# Fitting a minibinder to a YokE-like PH domain

The binder covers a surface of strands, loops and a little helix, where polar and nonpolar side chains lie side by side. This surface belongs to the target, a YokE-like PH domain-containing protein from Bacillaceae.

Target sequence: MESLQENMSGLTQYSTAEELRASFPKNVTMMVKGCFKALKDEQLNDEVFLGAFIGNVVGINVVGTKKDASSTGIMAISNKRLIFIGKLAWMTKVEAIAWKNFDSYSAQKGMMFGEITVMSRSGHRLKVTSIDKKVWAEGKQILDELVN

Starting binder: SITKKDADKLLKYIEEMASGDTKGSKYLKKLYNRKKKNPNDNIDKIADDVYSKLISDSESSSGSGLSSAEAFATAIQLEDIKQLFKFYDELLQ

Predicted starting complex, target first:
Amino acid sequence: MESLQENMSGLTQYSTAEELRASFPKNVTMMVKGCFKALKDEQLNDEVFLGAFIGNVVGINVVGTKKDASSTGIMAISNKRLIFIGKLAWMTKVEAIAWKNFDSYSAQKGMMFGEITVMSRSGHRLKVTSIDKKVWAEGKQILDELVN
Amino acid sequence: SITKKDADKLLKYIEEMASGDTKGSKYLKKLYNRKKKNPNDNIDKIADDVYSKLISDSESSSGSGLSSAEAFATAIQLEDIKQLFKFYDELLQ
């Protein structure tokens, strides 16, 4: 990622997890609200957020079982990394892919919902499913701007 | 992590998710009740049946009564309940 700073110059930048969350409707579920609270706790120095996907996160083993398990979650997009947060019951798991470890993403949209799959250079595949079409389109546009 | 002593806590959490008073709650209750009444039945099959019903109803003009946002939230919660039941079953093994 040679010029992320240049690629993000035309994008909305959110200084806090709360500002990012406010860009989405207020009527999200309690688990989704919890994901943004966890994002606030994970924020690094000089990190700004650019967007997020909301849905079911697959591949971040929230409860320590099979790696294909899913949970309510988000993938936040920042100037430093992609941040996956999953919540299931009282459990929370956070995983991140720094931009230097990012390999590729693919985006598919079905009749009602969209999906995003991210592949890291270390071979890990993480996915967000059940994404609202508008959120999917806006998030995909952000990723397109950042990685092209 | 989850242990066997957390199994009762987990089932209570699932019950609370299914006990909501939203239009989507009828689908959550259907999944919960079917699994509770048929504890040995395949949870993936039960969840697929309920998810398919949600989609079919949402595409019908006399439909589910759910907005797109409500159907979206319900689909996410159905997947969560499915995963929680999988963990519950594993804890009892």
């Amino acid at each position: 990622m040679e010029s992320l700073q240049e690629n993000m110059s035309g994008l909305t930048q959110y200084s806090t997890a709360e500002e990012l969350r406010a860009s989405f409707p207020k009527n999200v579920t309690m688990m989704v609200k919890g994901c943004f609270k966890a994002l606030k706790d994970e924020q690094l120095n000089d990190e700004v957020f650019l967007g997020a996907f909301i849905g079911n996160v697959v591949g971040i083993n929230v409860v320590g079982t099979k790696k294909d398990a899913s949970s309510t979650g988000i993938m936040a997009i920042s100037n430093k990394r992609l941040i996956f947060i999953g919540k299931l019951a009282w459990m929370t798991k956070v995983e991140a892919i720094a931009w230097k470890n990012f390999d590729s993403y693919s985006a598919q949209k079905g009749m009602m919902f969209g999906e995003i799959t991210v592949m890291s250079r270390s071979g890990h595949r993480l996915k967000v499913t059940s994404i609202d079409k508008k959120v999917w389109a806006e998030g995909k546009q952000i990723l397109d701007e950042l990685v092209n | 992590s989850i242990t066997k002593k957390d199994a009762d806590k987990l089932l209570k959490y699932i019950e609370e998710m299914a006990s909501g008073d939203t239009k989507g709650s009828k689908y959550l209750k259907k999944l919960y009740n079917r699994k509770k009444k048929n504890p040995n039945d395949n949870i993936d099959k039960i969840a697929d049946d309920v998810y398919s019903k949600l989609i079919s109803d949402s595409e019908s003009s006399s439909g589910s009564g759910l907005s797109s946002a409500e159907a979206f939230a319900t689909a996410i919660q159905l997947e969560d309940i499915k995963q929680l039941f999988k963990f519950y079953d594993e804890l009892l093994q």

All structures here, and all judgments of whether binding rises, falls or holds, are computed rather than measured. Each trial makes a mutation in the reference, meaning the best design so far, and is compared with it.

## Trial 1: L84D

Problem: Is L84D predicted to enhance binding?

Solution: No, predicted binding falls sharply. Binder Leu84, in helix 4, rests against target Leu88, while the aspartate variant cannot be placed reliably on the target. Burying a charge beside leucine is probably costly, so the binder keeps Leu84.

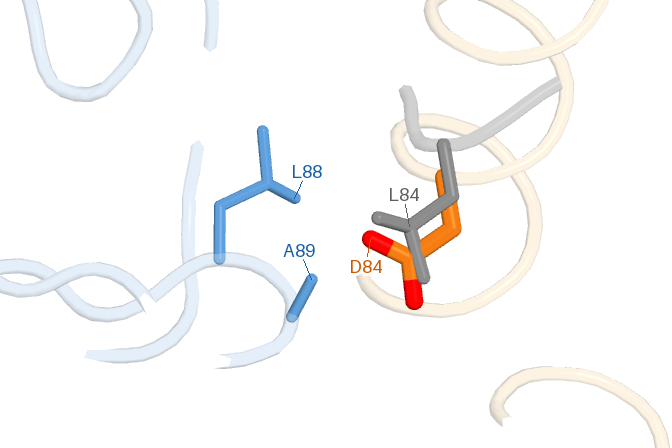
L84D, with the old side chain in gray, the new one in orange, and target Leu88 and Ala89 in blue. Dashes in these pictures mark polar contacts in a single prediction; the text goes by what most predictions agree on, which may be fewer bonds.

## Trial 2: A71I

Problem: Would A71I disrupt binding in the model?

Solution: No, predicted binding looks undisturbed. In helix 4, binder Ala71 grazes target Met112 and Phe113, whereas isoleucine settles against Met112. The added nonpolar contact brings no clear benefit, and alanine stays.

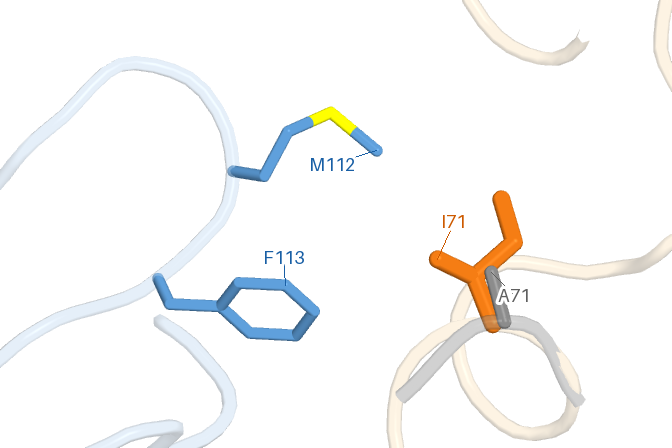
A71I beside target Met112 and Phe113.

## Trial 3: Y13R

Problem: What's the computed verdict on Y13R?

Solution: Unfavorable: weaker predicted binding. Binder Tyr13, in helix 1, lies against target Ala89, and arginine leaves the binding geometry uncertain. An aromatic ring may cover that small nonpolar residue better than a flexible, charged chain does.

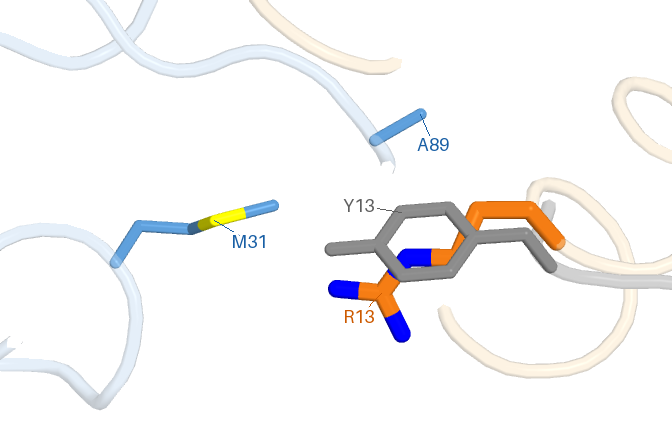
Y13R with target Met31 and Ala89.

## Trial 4: K9I

Problem: Does K9I undermine what the reference does well?

Solution: Yes, it is predicted to weaken binding. Binder Lys9, in helix 1, leans on target Trp90, but isoleucine gives no dependable model of the complex. Lysine's long chain and positive tip may both suit the tryptophan ring.

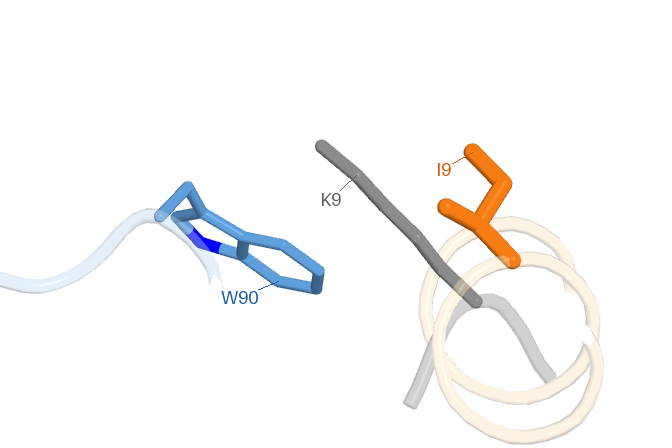
K9I beside target Trp90.

## Trial 5: F87P

Problem: Does F87P improve modelled recognition of the target?

Solution: No, predicted recognition worsens. Binder Phe87, in helix 4, touches target Val63, Thr65 and Leu88. With proline, the binder's placement is uncertain. Proline lacks a backbone amide hydrogen and likely distorts the helix.

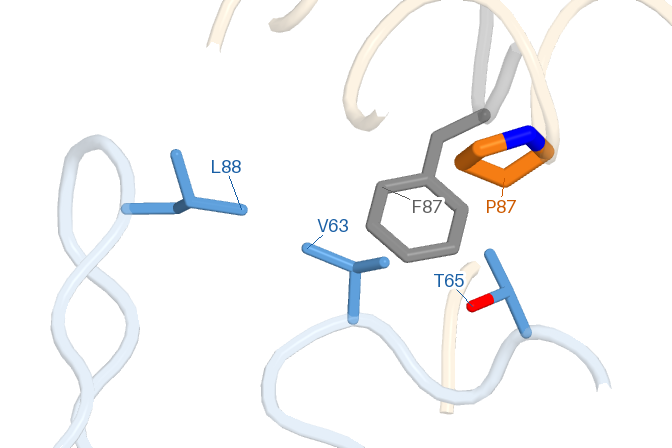
F87P with target Val63, Thr65 and Leu88.

## Trial 6: I76A

Problem: True or false: the I76A variant is predicted to bind less tightly than the reference.

Solution: True, computed binding is weaker. Binder Ile76, in helix 4, covers target strand residues Gly55, Asn56 and Thr72. The alanine variant has no trustworthy docked position. Glycine leaves room on the target surface that alanine is probably too small to fill.

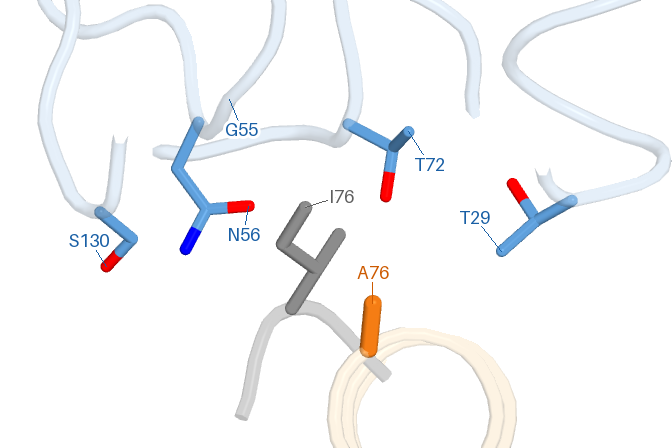
I76A with target Gly55, Asn56 and Thr72.

## Trial 7: A73Y

Problem: Is A73Y expected to enhance binding?

Solution: Yes, predicted binding improves. Binder Ala73, in helix 4, hardly reaches target Thr29, while tyrosine lies against both Val28 and Thr29. The longer side chain seems to bridge a gap to this loop. A73Y joins the reference.

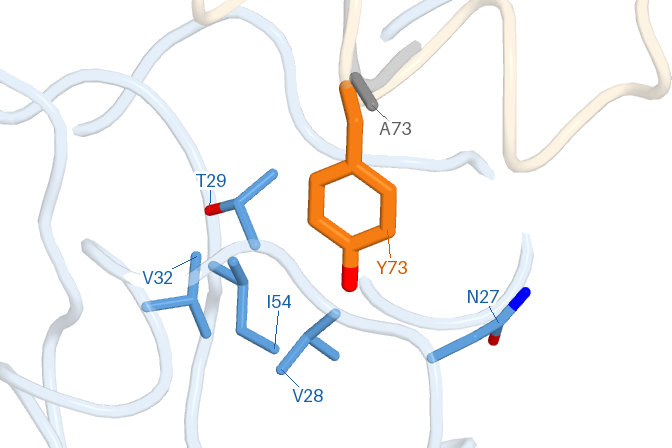
A73Y with target Asn27, Val28 and Thr29.

## Trial 8: K9E

Problem: Would K9E disrupt modelled binding?

Solution: Yes, predicted binding suffers. Binder Lys9 rests on target Trp90, which glutamate only brushes. A negative charge is a poor partner for an electron-rich ring face. Together with K9I, this suggests that lysine's reach, its charge or both matter.

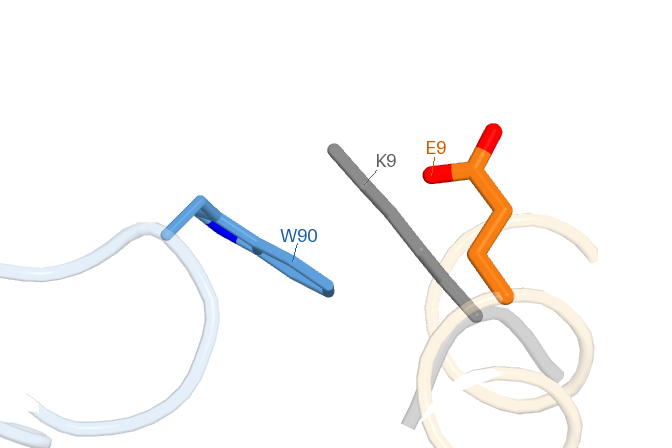
K9E beside target Trp90.

## Trial 9: F87I

Problem: What's the predicted verdict on F87I?

Solution: Favorable: stronger computed binding. In the current reference, binder Phe87 meets target Val63 and Thr65. Isoleucine keeps only Val63, so the contacts do not explain the gain. F87I is carried forward.

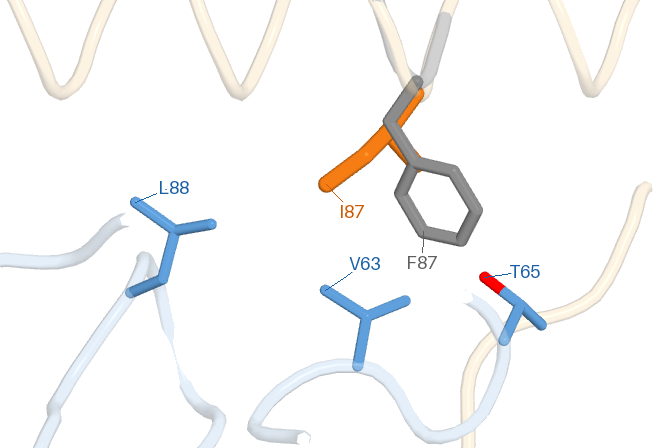
F87I with target Val63, Thr65 and Leu88.

## Trial 10: L54F

Problem: Does L54F undermine the reference's modelled hold on the target?

Solution: No, it is predicted to build on it. At binder position 54, in helix 3, neither leucine nor phenylalanine touches the target consistently. The cause is unclear, though better packing within the binder is possible. L54F enters the reference.

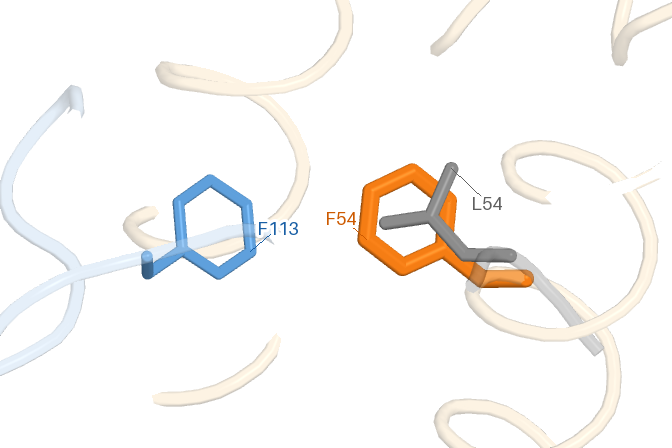
L54F with target Phe113.

## Trial 11: I76S

Problem: Does I76S confer better predicted recognition?

Solution: No, computed recognition is far worse. Binder Ile76 sits on target Gly55, Asn56 and Thr72, with a hydrogen bond from its backbone to Asn56. Serine hydrogen-bonds to Asn56 and Thr72 but gives up the packing.

Elsewhere, binder Ser68 gains a hydrogen bond to target Asp132, and binder Phe72 reaches target Gly55, yet these do not compensate. As with I76A, lost nonpolar bulk is the likely cause.

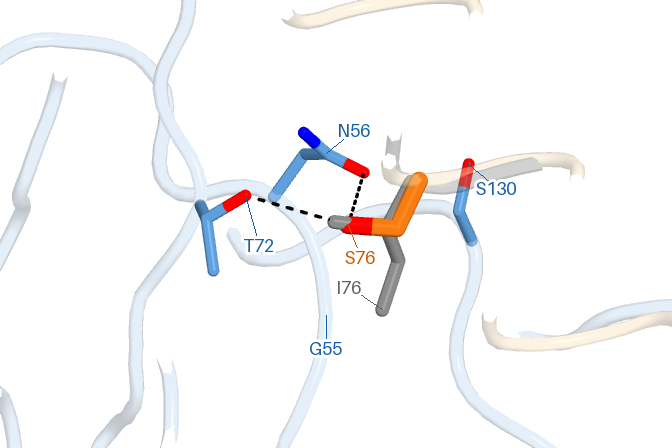
I76S with target Gly55, Asn56 and Thr72.

## Trial 12: F72S

Problem: True or false: the F72S variant is expected to bind less tightly than the reference.

Solution: False; predicted binding is tighter. Binder Phe72, in helix 4, contacts target Ile54, Phe113, Ser130, Ile131 and Asp132. Serine still touches Phe113 and Asp132, and it hydrogen-bonds to the backbone of Ser130 and Asp132.

Binder Phe54 and Ala71 now also meet target Phe113, while binder Ser68 hydrogen-bonds to target Asp132. A small polar residue may satisfy the loop's backbone and let its neighbours draw closer. F72S is kept.

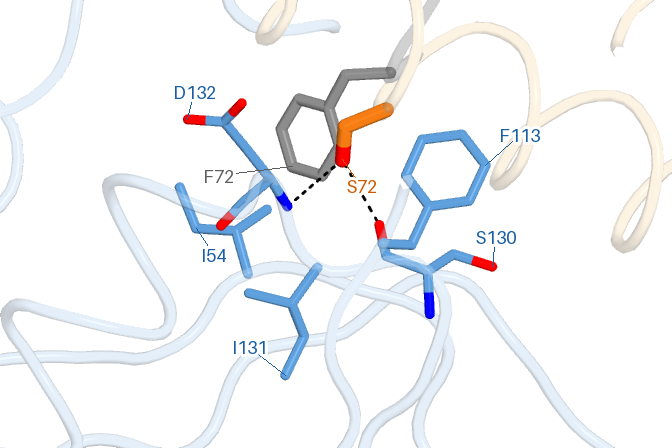
F72S with target Phe113, Ser130 and Asp132.

## Trial 13: I2L

Problem: Does I2L enhance computed binding?

Solution: No, predicted binding is essentially unaltered. In a loop at the binder's N-terminus, Ile2 and its leucine replacement both touch target Val63, Trp90 and Met91. Either shape appears to serve, and isoleucine remains.

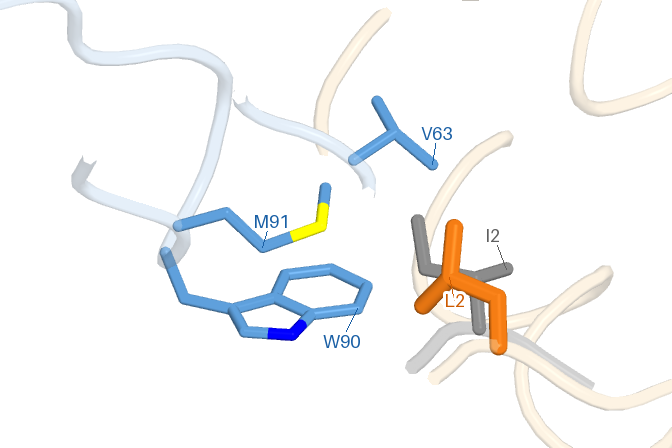
I2L with target Val63, Trp90 and Met91.

## Trial 14: S72R

Problem: Would S72R be expected to disrupt binding?

Solution: Yes, modelled binding weakens. Like binder Ser72, arginine contacts target Phe113 and Asp132, but it lacks the hydrogen bonds to the target backbone. Binder Ala71 also loses its contact with Phe113. This supports the inference that a small hydrogen-bonding residue fits here.

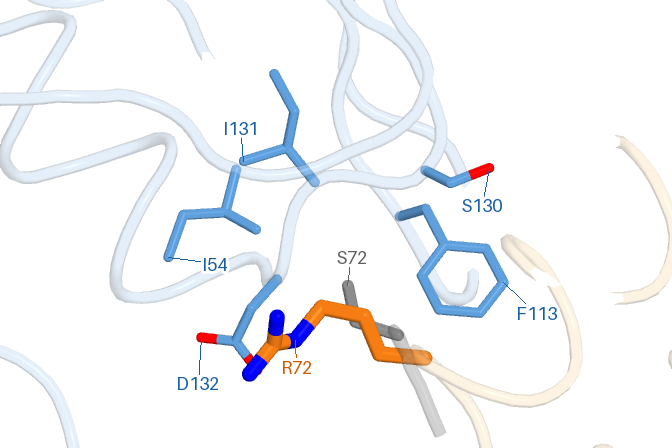
S72R with target Phe113, Ser130 and Asp132.

## Trial 15: L10F

Problem: What's the modelled verdict on L10F?

Solution: Indifferent: no real change is predicted. Binder Leu10, in helix 1, touches target Trp90. Phenylalanine adds target Met91, but binder Ile2 loses contact with Trp90. The gain and loss may cancel, and leucine stays.

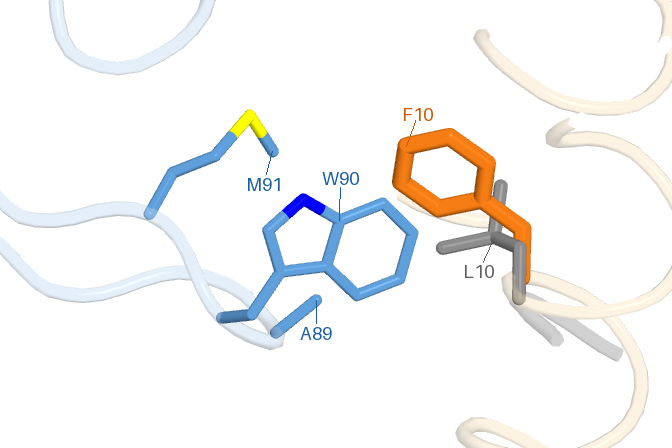
L10F with target Ala89, Trp90 and Met91.

## Trial 16: I87M

Problem: Does I87M undermine what the reference achieves?

Solution: No, it is predicted to keep pace. Binder Ile87 meets target Val63. Methionine also reaches target Met91, and binder Gln83 picks up target Ser70. The wider contact brings no clear advantage, so isoleucine is retained.

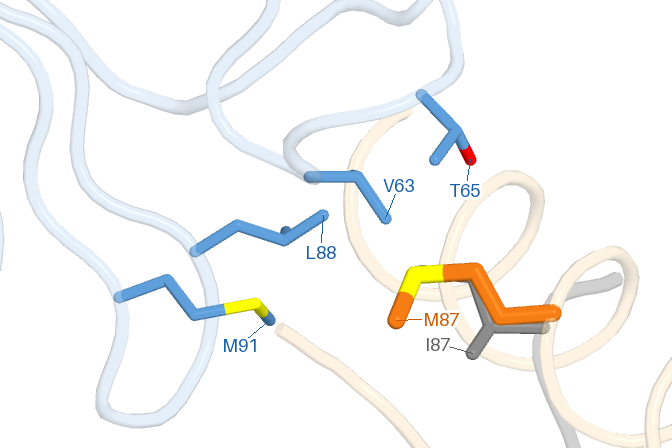
I87M with target Val63, Leu88 and Met91.

## Trial 17: D6N

Problem: Does D6N improve computed recognition?

Solution: No; predicted recognition is about the same. Binder Asp6, in helix 1, lies against target Trp90, as does the similarly shaped asparagine. The charge seems unimportant here, and aspartate stays.

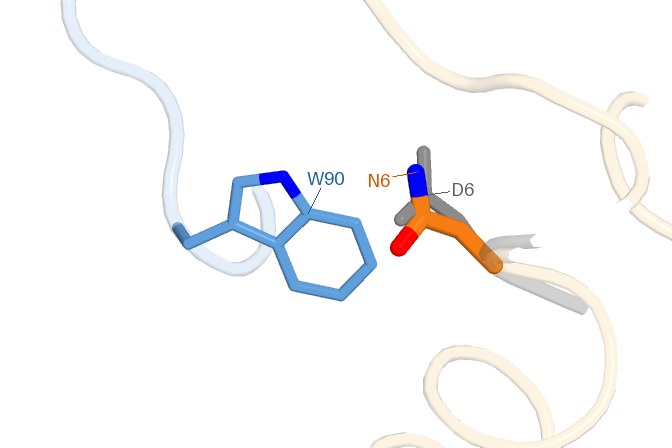
D6N beside target Trp90.

## Trial 18: Y73R

Problem: True or false: the Y73R variant is modelled to bind less tightly than the reference.

Solution: False; predicted binding is roughly equal. Binder Tyr73 covers target Val28 and Thr29. Arginine keeps Thr29 and trades Val28 for a hydrogen bond to the backbone of target Asn27. Reach may matter more than aromaticity. Tyrosine remains.

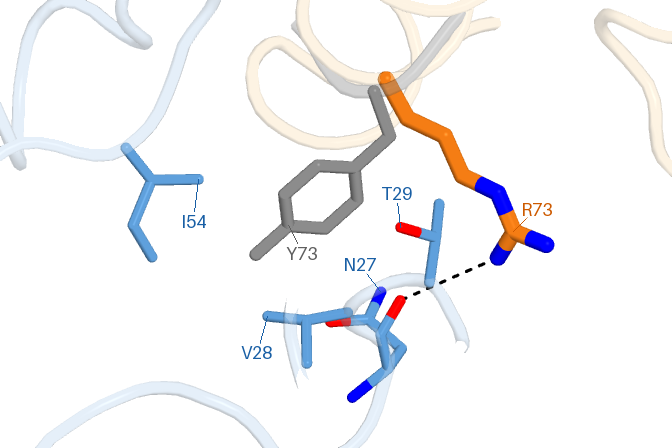
Y73R with target Asn27, Val28 and Thr29.

## The resulting design

The best design combines A73Y, F87I, L54F and F72S. It is predicted to bind far better than the starting binder, and its interface is modelled with confidence.

Final sequence: SITKKDADKLLKYIEEMASGDTKGSKYLKKLYNRKKKNPNDNIDKIADDVYSKFISDSESSSGSGLSSAEASYTAIQLEDIKQLFKIYDELLQ

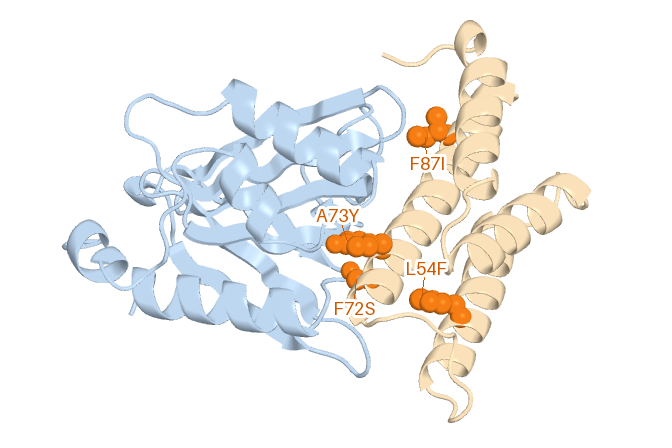
The whole final complex, with the target in pale blue, the binder in pale orange and side chains that differ from the start as orange spheres.

## What this target wants from a binder

Binder helix 4 carries much of the interface. The predictions favor nonpolar bulk at binder Ile76, over target Gly55, and at binder Leu84, against target Leu88. They also favor a small hydrogen-bonding serine at binder position 72, a long tyrosine or arginine at 73, and isoleucine or methionine at 87. Binder Glu79 and Asp80 hydrogen-bond to target Ser70 and Thr72 respectively, though no trial tests them.

In binder helix 1, the predictions favor Lys9 against target Trp90 and Tyr13 against target Met31 and Ala89. In helix 3 they favor Phe54, which meets target Phe113 in the final design. Binder positions 2, 6, 10 and 71 tolerate the alternatives tried.

The predictions argue against shrinking binder position 76, even in exchange for hydrogen bonds. They also disfavor aspartate at 84, proline at 87, bulky residues at 72, arginine at 13, and isoleucine or glutamate at 9.